An arginine on one helix of the target, the regulatory protein Spx from Pseudomonadota, stood out in the binding site: the starting 90-residue minibinder surrounded it with acidic, polar and hydrophobic side chains. All structures and binding outcomes described here were computed predictions rather than measurements.

Target sequence: MILHGLKSCERCRRARRHLEGLGVAFTFSDLRENGVDAPALARWTDAVGWERLLNRRSATWRQLPAGDREGLDRGRAIELMAAHPTLIKRPVLEHDGGVLVGYRQDDYEALG

Starting binder sequence: GKKLSLPTEKDVKSLIKDSKEFKKMFRLFKAGKITKKEFINYLNDSNVDVPEWVAFVNRVRKDYPKYKKDFEEILKVLKDYGEDDKKYLQ

Backbone model:
Amino acid sequence: MILHGLKSCERCRRARRHLEGLGVAFTFSDLRENGVDAPALARWTDAVGWERLLNRRSATWRQLPAGDREGLDRGRAIELMAAHPTLIKRPVLEHDGGVLVGYRQDDYEALG
Amino acid sequence: GKKLSLPTEKDVKSLIKDSKEFKKMFRLFKAGKITKKEFINYLNDSNVDVPEWVAFVNRVRKDYPKYKKDFEEILKVLKDYGEDDKKYLQ
Repeated sequence: MILHGLKSCERCRRARRHLEGLGVAFTFSDLRENGVDAPALARWTDAVGWERLLNRRSATWRQLPAGDREGLDRGRAIELMAAHPTLIKRPVLEHDGGVLVGYRQDDYEALG
Repeated sequence: GKKLSLPTEKDVKSLIKDSKEFKKMFRLFKAGKITKKEFINYLNDSNVDVPEWVAFVNRVRKDYPKYKKDFEEILKVLKDYGEDDKKYLQ
């Protein structure tokens, strides 16, 4: 299991504590410190769709030039998220059964 | 695009709208009108990032004085939420 997020993110902290409470082994990867590559983003977008992964409520999204935000597709969204990891909804959990985006207690409890 | 730009008035109004939704949901949780589970589910769907929104408001507030009261309310709500998150939502 790999949990991707930000050290400062409350949802990521709740997700980490939930996994620790279940006793499952996982690695935490900070998206700002480590970045995220195109192959990882390709796997995540294949699992959940780029629209679900992209955080259009982020301050980062609101600071992108309008030209960068128009005409989005899978490939362009991957480029944006690779360039600006704070555009990615957090946390992202890669586990044996697939990919979870965001933190929901029922989703994480089912991993136990 | 690697570069960021100054947010437009449309972007500022969009954040204000999202912050009013956040405030409503937070107040419902504080009043016991929705459960912790329901509020956490809302937080996941909202994708609120408190430090990011605080930084955004502080960056734009000088350029958008017409929204001064909205910015003050956003910062207060996020501060109150951050205190409760530390205490209750861990």

That arginine, target R62, lay on a strongly basic surface. Binder helix 1 faced it and target R57, while the N-terminal loop and helix 3 met target Q63. Helix 2 reached target Y103 and R104, and the following loop lay against target N55, K89 and R90. Each design mutated the best binder so far, termed the parent sequence.

## Design 1: F56→M

F56, in binder helix 3, rested against target A59, R62 and Q63. The F56→M variant was predicted to bind about as well as the parent sequence, which was retained. Methionine still touched target A59 and R62, though not Q63, suggesting that a flexible hydrophobic chain could stand in for the ring.

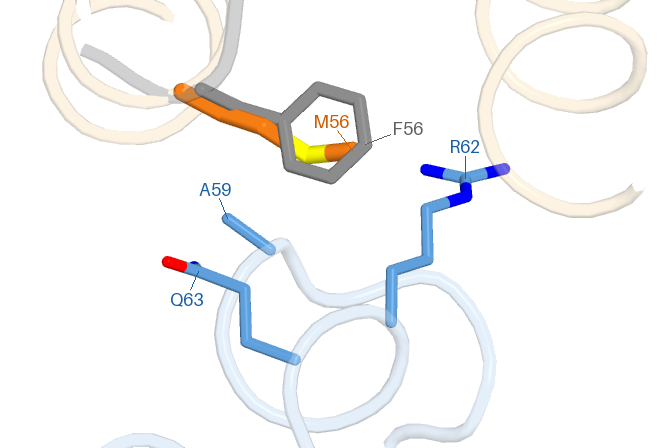
F56→M beside target A59, R62 and Q63, with the old side chain gray, the new one orange and target residues blue. Here and below, any dashes link polar atoms that lie close in one sampled model; a bond that most other predictions lack is treated as absent in the text.

## Design 2: N44→M

N44, in binder helix 2, lay against target G102 and Y103 and hydrogen-bonded to the Y103 backbone. Swapped into the parent sequence, N44→M severely impaired predicted binding and was dropped. No reliable binding pose emerged. Methionine lacks the side-chain amide, so losing that hydrogen bond was probably costly in this sequence.

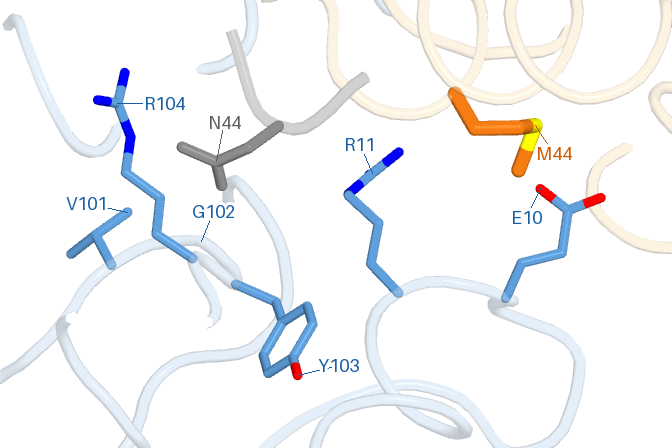
N44→M laid onto the parent pose, near target R11, G102 and Y103.

## Design 3: N41→Y/E52→W/D85→S

Binder N41 (helix 2) grazed target R104. Binder E52 (helix 3) touched target S58 and A59, hydrogen-bonding to the latter's backbone, and binder D85 (helix 4) formed salt bridges with target R13 and R14 near E10. Against the parent sequence, N41→Y/E52→W/D85→S lost heavily on predicted binding. The variant could not be placed with confidence. Added bulk or the removal of acids facing a basic surface may have been responsible, but no mutation was isolated.

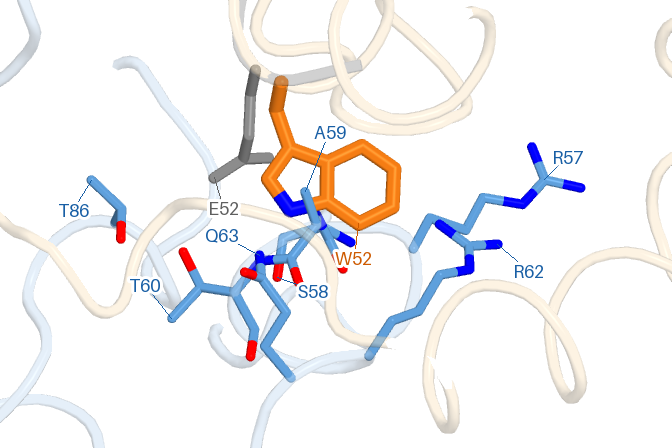
E52→W laid onto the parent pose, near target S58, A59 and T60.

## Design 4: N44→F

This mutation replaced the binder amide bonded to the backbone of target Y103 with an aromatic ring. With N44→F in place, modelled binding was far weaker than for the parent sequence. The complex had no dependable pose. Phenylalanine cannot make that hydrogen bond, and any packing it offered apparently did not compensate.

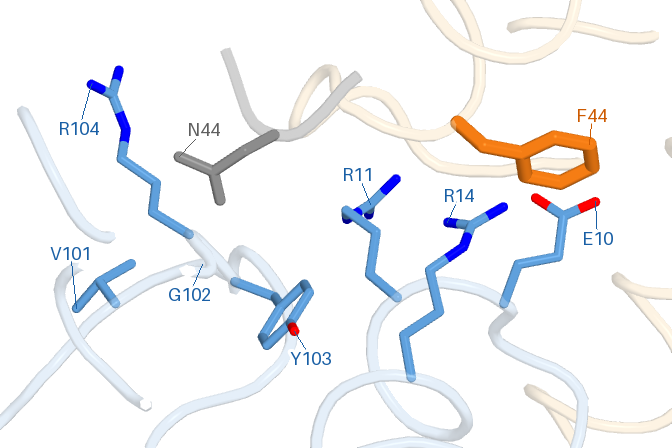
N44→F laid onto the parent pose, near target G102, Y103 and R104.

## Design 5: N44→S

Binder N44, beside target G102 and Y103, was next exchanged for a smaller polar residue. The N44→S variant was predicted to bind far worse than the parent sequence. Its placement on the target was uncertain. Serine can form hydrogen bonds but may have been too short to reach the target backbone.

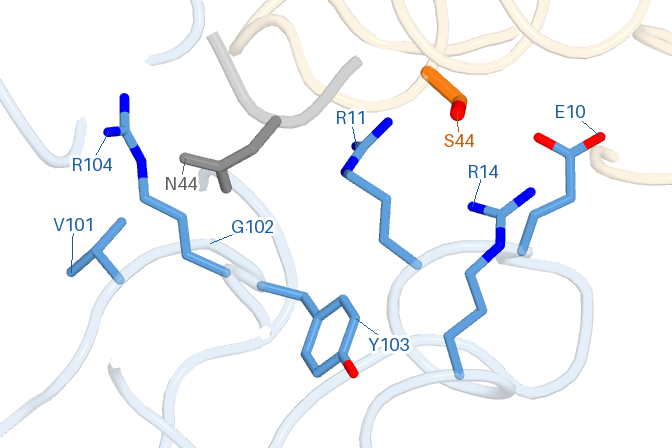
N44→S laid onto the parent pose, near target V101, G102 and Y103.

## Design 6: N47→Q

N47, in the binder loop after helix 2, touched target N55 and K89, and its backbone hydrogen-bonded to N55. Introduced into the parent sequence, N47→Q boosted predicted binding and was carried forward. Glutamine still touched both residues, added packing and a hydrogen bond with target R11, and bonded to the backbone of target R90. The longer neutral side chain may have fitted better among these basic residues, although no single contact could be credited.

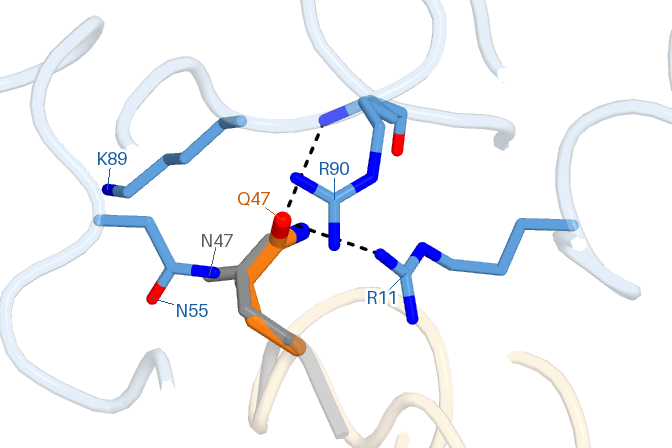
N47→Q with target R11, N55, K89 and R90.

## Design 7: N44→M

In the new parent sequence, binder N44 contacted target R11 and Y103 and still bonded to the Y103 backbone. Against this parent, N44→M lost by a wide margin on computed binding. No trustworthy pose was obtained, suggesting that binder Q47 did not make up for the missing amide.

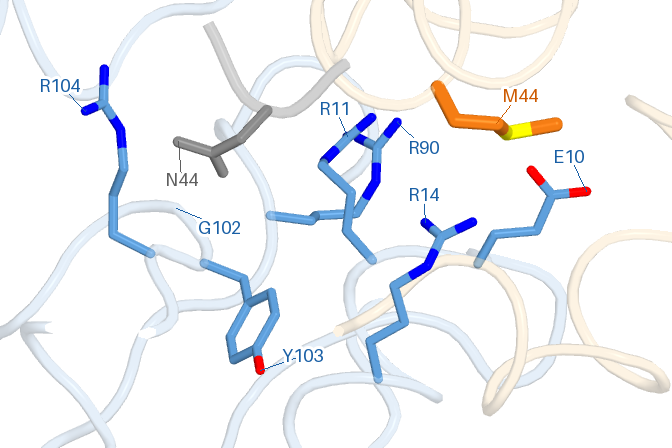
N44→M laid onto the parent pose, near target R11, R90 and Y103.

## Design 8: L4→Q/N41→Y/F56→Y

L4, in the binder's N-terminal loop, lay against target Q63 and H84. Binder N41 skimmed target R104, and binder F56 covered target A59, R62 and Q63. With L4→Q/N41→Y/F56→Y in place, predicted binding was much weaker than for the parent sequence. The pose was too uncertain for contacts to explain the loss. N41→Y also appeared in design 3, which made it a suspect without establishing its role.

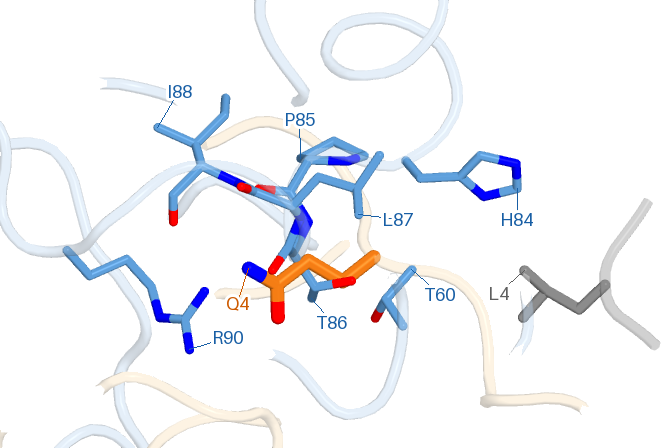
L4→Q laid onto the parent pose, near target T60, H84 and T86.

## Design 9: L4→Q

Binder L4, the neighbour of target Q63 and H84, was then mutated alone. The L4→Q variant was expected to bind worse than the parent sequence. Glutamine hydrogen-bonded to target Q63 but gave up the leucine's packing, and binder S5 and E52 lost bonds to the backbones of target Q63 and A59, respectively. Nonpolar packing here may have helped to seat the loop.

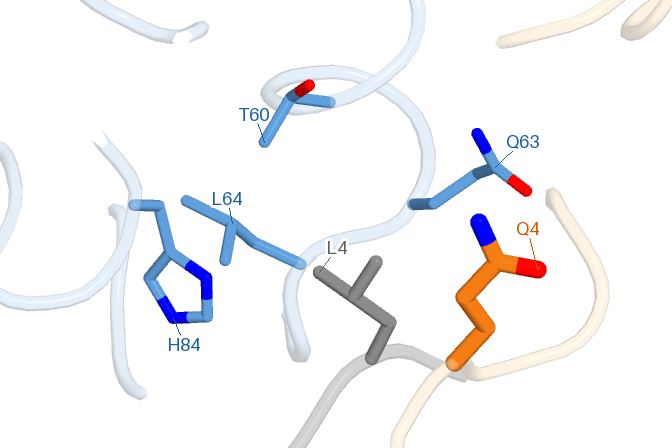
L4→Q with target T60, Q63, L64 and H84.

## Design 10: Q47→D

Binder Q47 touched target R11, N55 and K89, hydrogen-bonding to R11 and the R90 backbone. Swapped into the parent sequence, Q47→D impaired modelled binding. Aspartate stayed against target N55 and K89 and formed a salt bridge with K89, but no longer engaged R11 or R90. Complementary charge apparently could not replace glutamine's length and its ability to donate a hydrogen bond.

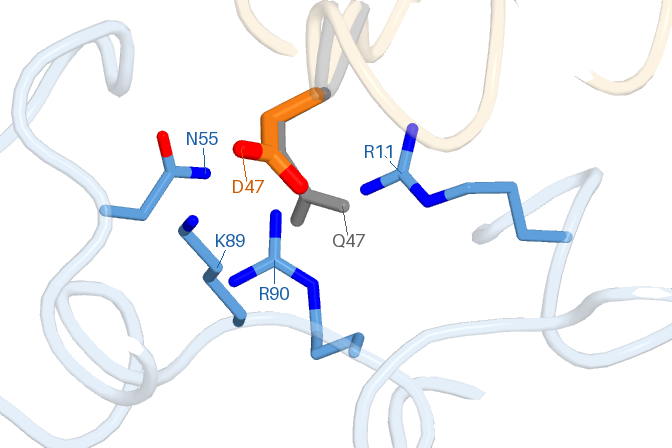
Q47→D with target R11, N55, K89 and R90.

## Design 11: L4→M/Q47→R/E52→D

Binder L4 touched target Q63 and H84, and binder Q47 spanned target R11, N55, K89 and R90. Binder E52 bonded to the backbone of target A59 and paired with target R90. Against the parent sequence, L4→M/Q47→R/E52→D fell far behind on predicted binding.

The methionine met target T60, Q63 and L64, and the aspartate kept the A59 bond without the salt bridge. The arginine lost glutamine's hydrogen bonds and sat close to target K89. Elsewhere, binder S14 and Y81 lost bonds to target R62 and E10, respectively. Repulsion from K89 plausibly contributed, but the mutations were not separated.

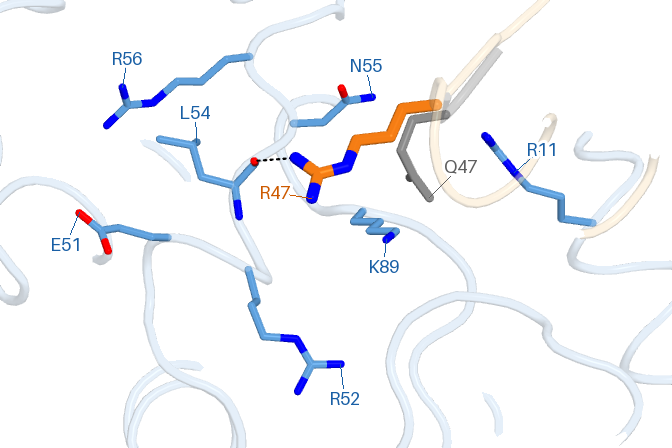
Q47→R with target R11, N55 and K89.

## Design 12: D49→T

D49, in the binder loop before helix 3, formed a salt bridge with target R90. With D49→T in place, computed binding was about the same as for the parent sequence, so D49 stayed. Threonine hydrogen-bonded to target R11 and R90, while binder E52 lost its bond to the target A59 backbone. The new bonds may have roughly offset the losses.

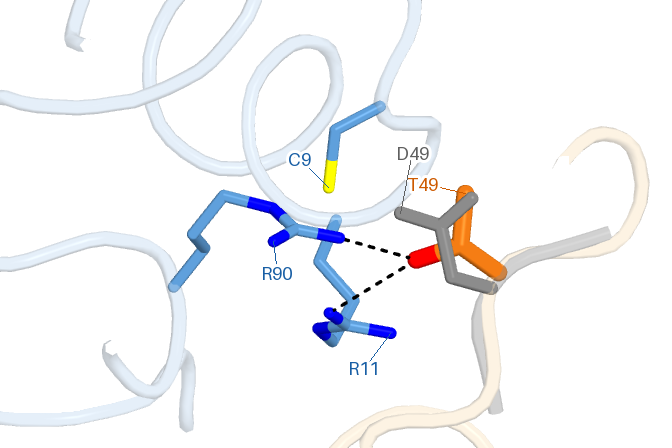
D49→T with target C9, R11 and R90.

## Design 13: W53→T

W53, in binder helix 3, made only glancing contact with target R57 and R62. The W53→T variant was predicted to bind better and became the parent sequence. Threonine had no persistent target contact, and binder N44 ceased to touch target R11, so the contacts did not explain the gain. Removing a bulky ring may have let neighbouring residues settle more favorably.

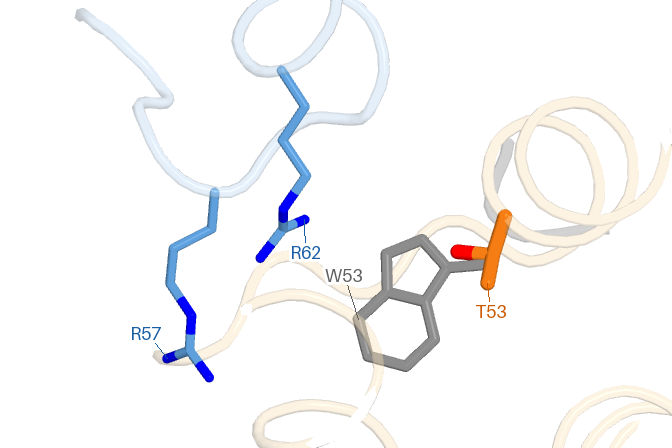
W53→T with target R57 and R62.

## Design 14: E21→D/Q47→S/F56→Y

Binder E21 (helix 1) formed a salt bridge with target R57, binder Q47 engaged target R11, N55, K89 and R90, and binder F56 covered target A59, R62 and Q63. Introduced into the parent sequence, E21→D/Q47→S/F56→Y sharply reduced predicted binding. Tyrosine preserved the ring's contacts, but aspartate lost hold of the target and serine made only a backbone hydrogen bond to target N55. The shortened side chains were the likelier causes, though neither was tested alone.

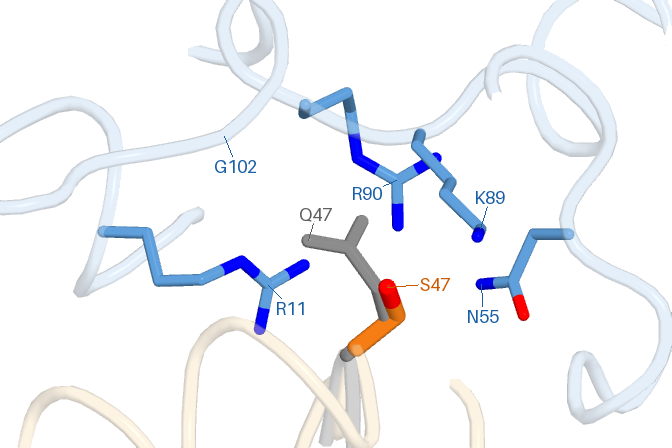
Q47→S with target R11, N55, K89 and R90.

## Design 15: N44→M

In the parent sequence carrying Q47 and T53, binder N44 touched target G102 and Y103 and bonded to the Y103 backbone. Against this parent, N44→M lost on predicted binding. The binder adopted a different pose, in which methionine only brushed target R57 and A59. The amide had probably helped to hold this sequence in its earlier orientation.

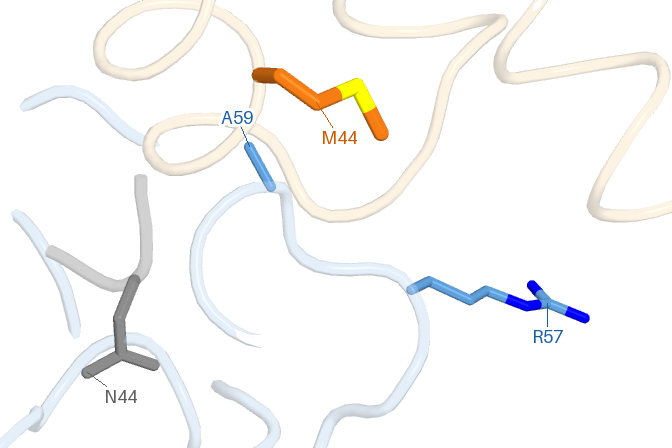
N44→M near target R57 and A59, with the old binder laid onto the new pose.

## Design 16: D85→L

Binder D85 paired with target R13 and R14 but also pressed against the like-charged target E10. With D85→L in place, modelled binding was about equal to that of the parent sequence, which was kept. Leucine retained only the E10 contact, and binder P7 gained one with target R62. Relief of repulsion may have balanced the lost salt bridges.

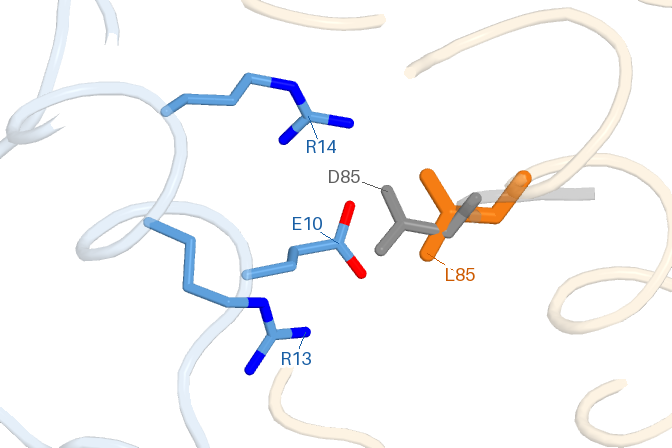
D85→L with target E10, R13 and R14.

## Design 17: F26→R/N44→M/F56→M

Binder F26 (helix 1) had no lasting target contact. Binder N44 touched target G102 and bonded to the Y103 backbone, and binder F56 lay over target A59, R62 and Q63. The F26→R/N44→M/F56→M variant was predicted to bind better, and all three mutations entered the parent sequence.

Binder R26 stayed off the interface, and M56 kept the ring's partners. Binder M44 lay against target R11, R14 and Y103, and its backbone and that of binder L43 hydrogen-bonded to R11, which binder Q47 released. Binder S5 and P7 gained packing with target P65 and R62, respectively, although S5 lost a bond to the Q63 backbone. Alone, N44→M had been harmful and F56→M neutral in earlier comparisons, so the gain probably depended on the combination. The contribution of F26→R was not isolated.

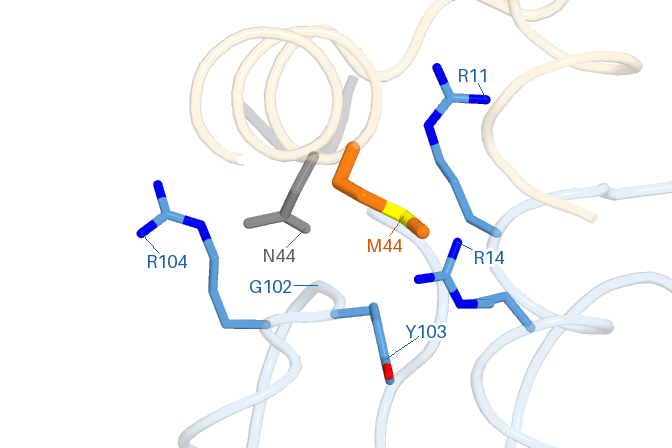
N44→M with target R11, R14, G102 and Y103.

## Design 18: Q47→N

Binder Q47 now touched target K89, bonded to the target R90 backbone and used its own backbone to bond to target N55. Swapped into the parent sequence, Q47→N weakened predicted binding and was not kept. Asparagine made the same contacts, and the backbone of binder G1 gained a bond to target H84. The contacts therefore left the loss unexplained, although the preference for glutamine matched design 6.

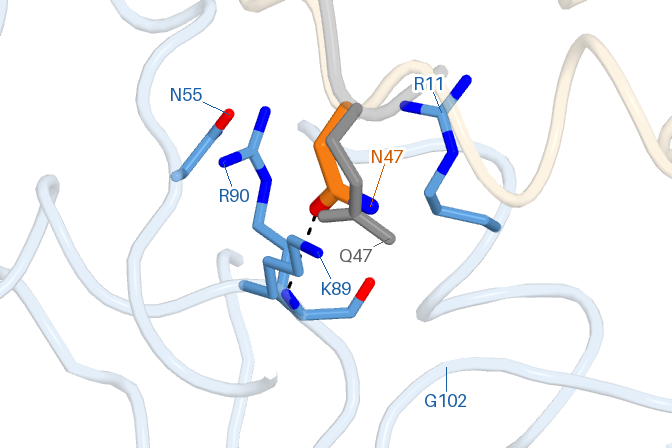
Q47→N with target R11, N55, K89 and R90.

## The best design and the target's preferences

Design 17 was the best overall, with predicted binding far better than at the start and a confidently modelled interface. It carried F26→R/N44→M/N47→Q/W53→T/F56→M.

Final binder sequence: GKKLSLPTEKDVKSLIKDSKEFKKMRRLFKAGKITKKEFINYLMDSQVDVPETVAMVNRVRKDYPKYKKDFEEILKVLKDYGEDDKKYLQ

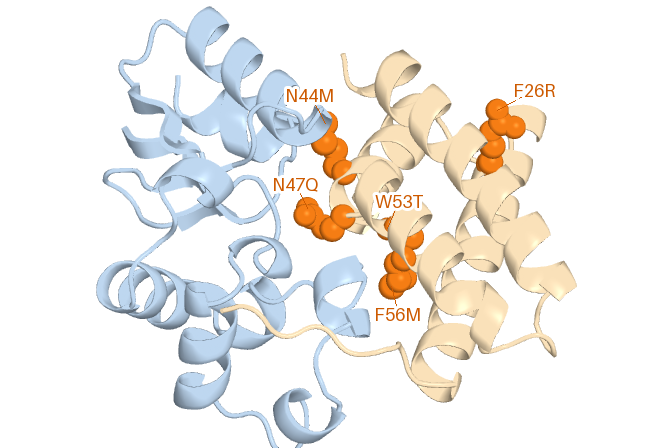
The final complex, with the target pale blue, the binder pale orange and side chains that differ from the start as orange spheres.

The predictions favored a binder that met the target's arginines with both charge and packing. Binder D11, D18 and E21 supplied acids to the patch of target R57, R62 and R69, supported by binder S14 and L15 at R62, while binder D45 and K37 paired with target R104 and D106, respectively. None of these was mutated alone. Some salt bridges were dispensable, since threonine served about as well at binder position 49 and leucine at 85.

The clearest preferences in the binder were glutamine at 47, beside target N55, K89 and R90, leucine over glutamine at 4, and threonine over tryptophan at 53. Position 56 accepted phenylalanine or methionine against target A59 and R62. Position 44 favored asparagine bonded to the target Y103 backbone, with methionine succeeding only alongside F26→R/F56→M. The predictions argued against replacing N44 on its own or shortening Q47 and, less certainly because the evidence came from combined mutations, against tyrosine at 41 or a positive charge beside target K89.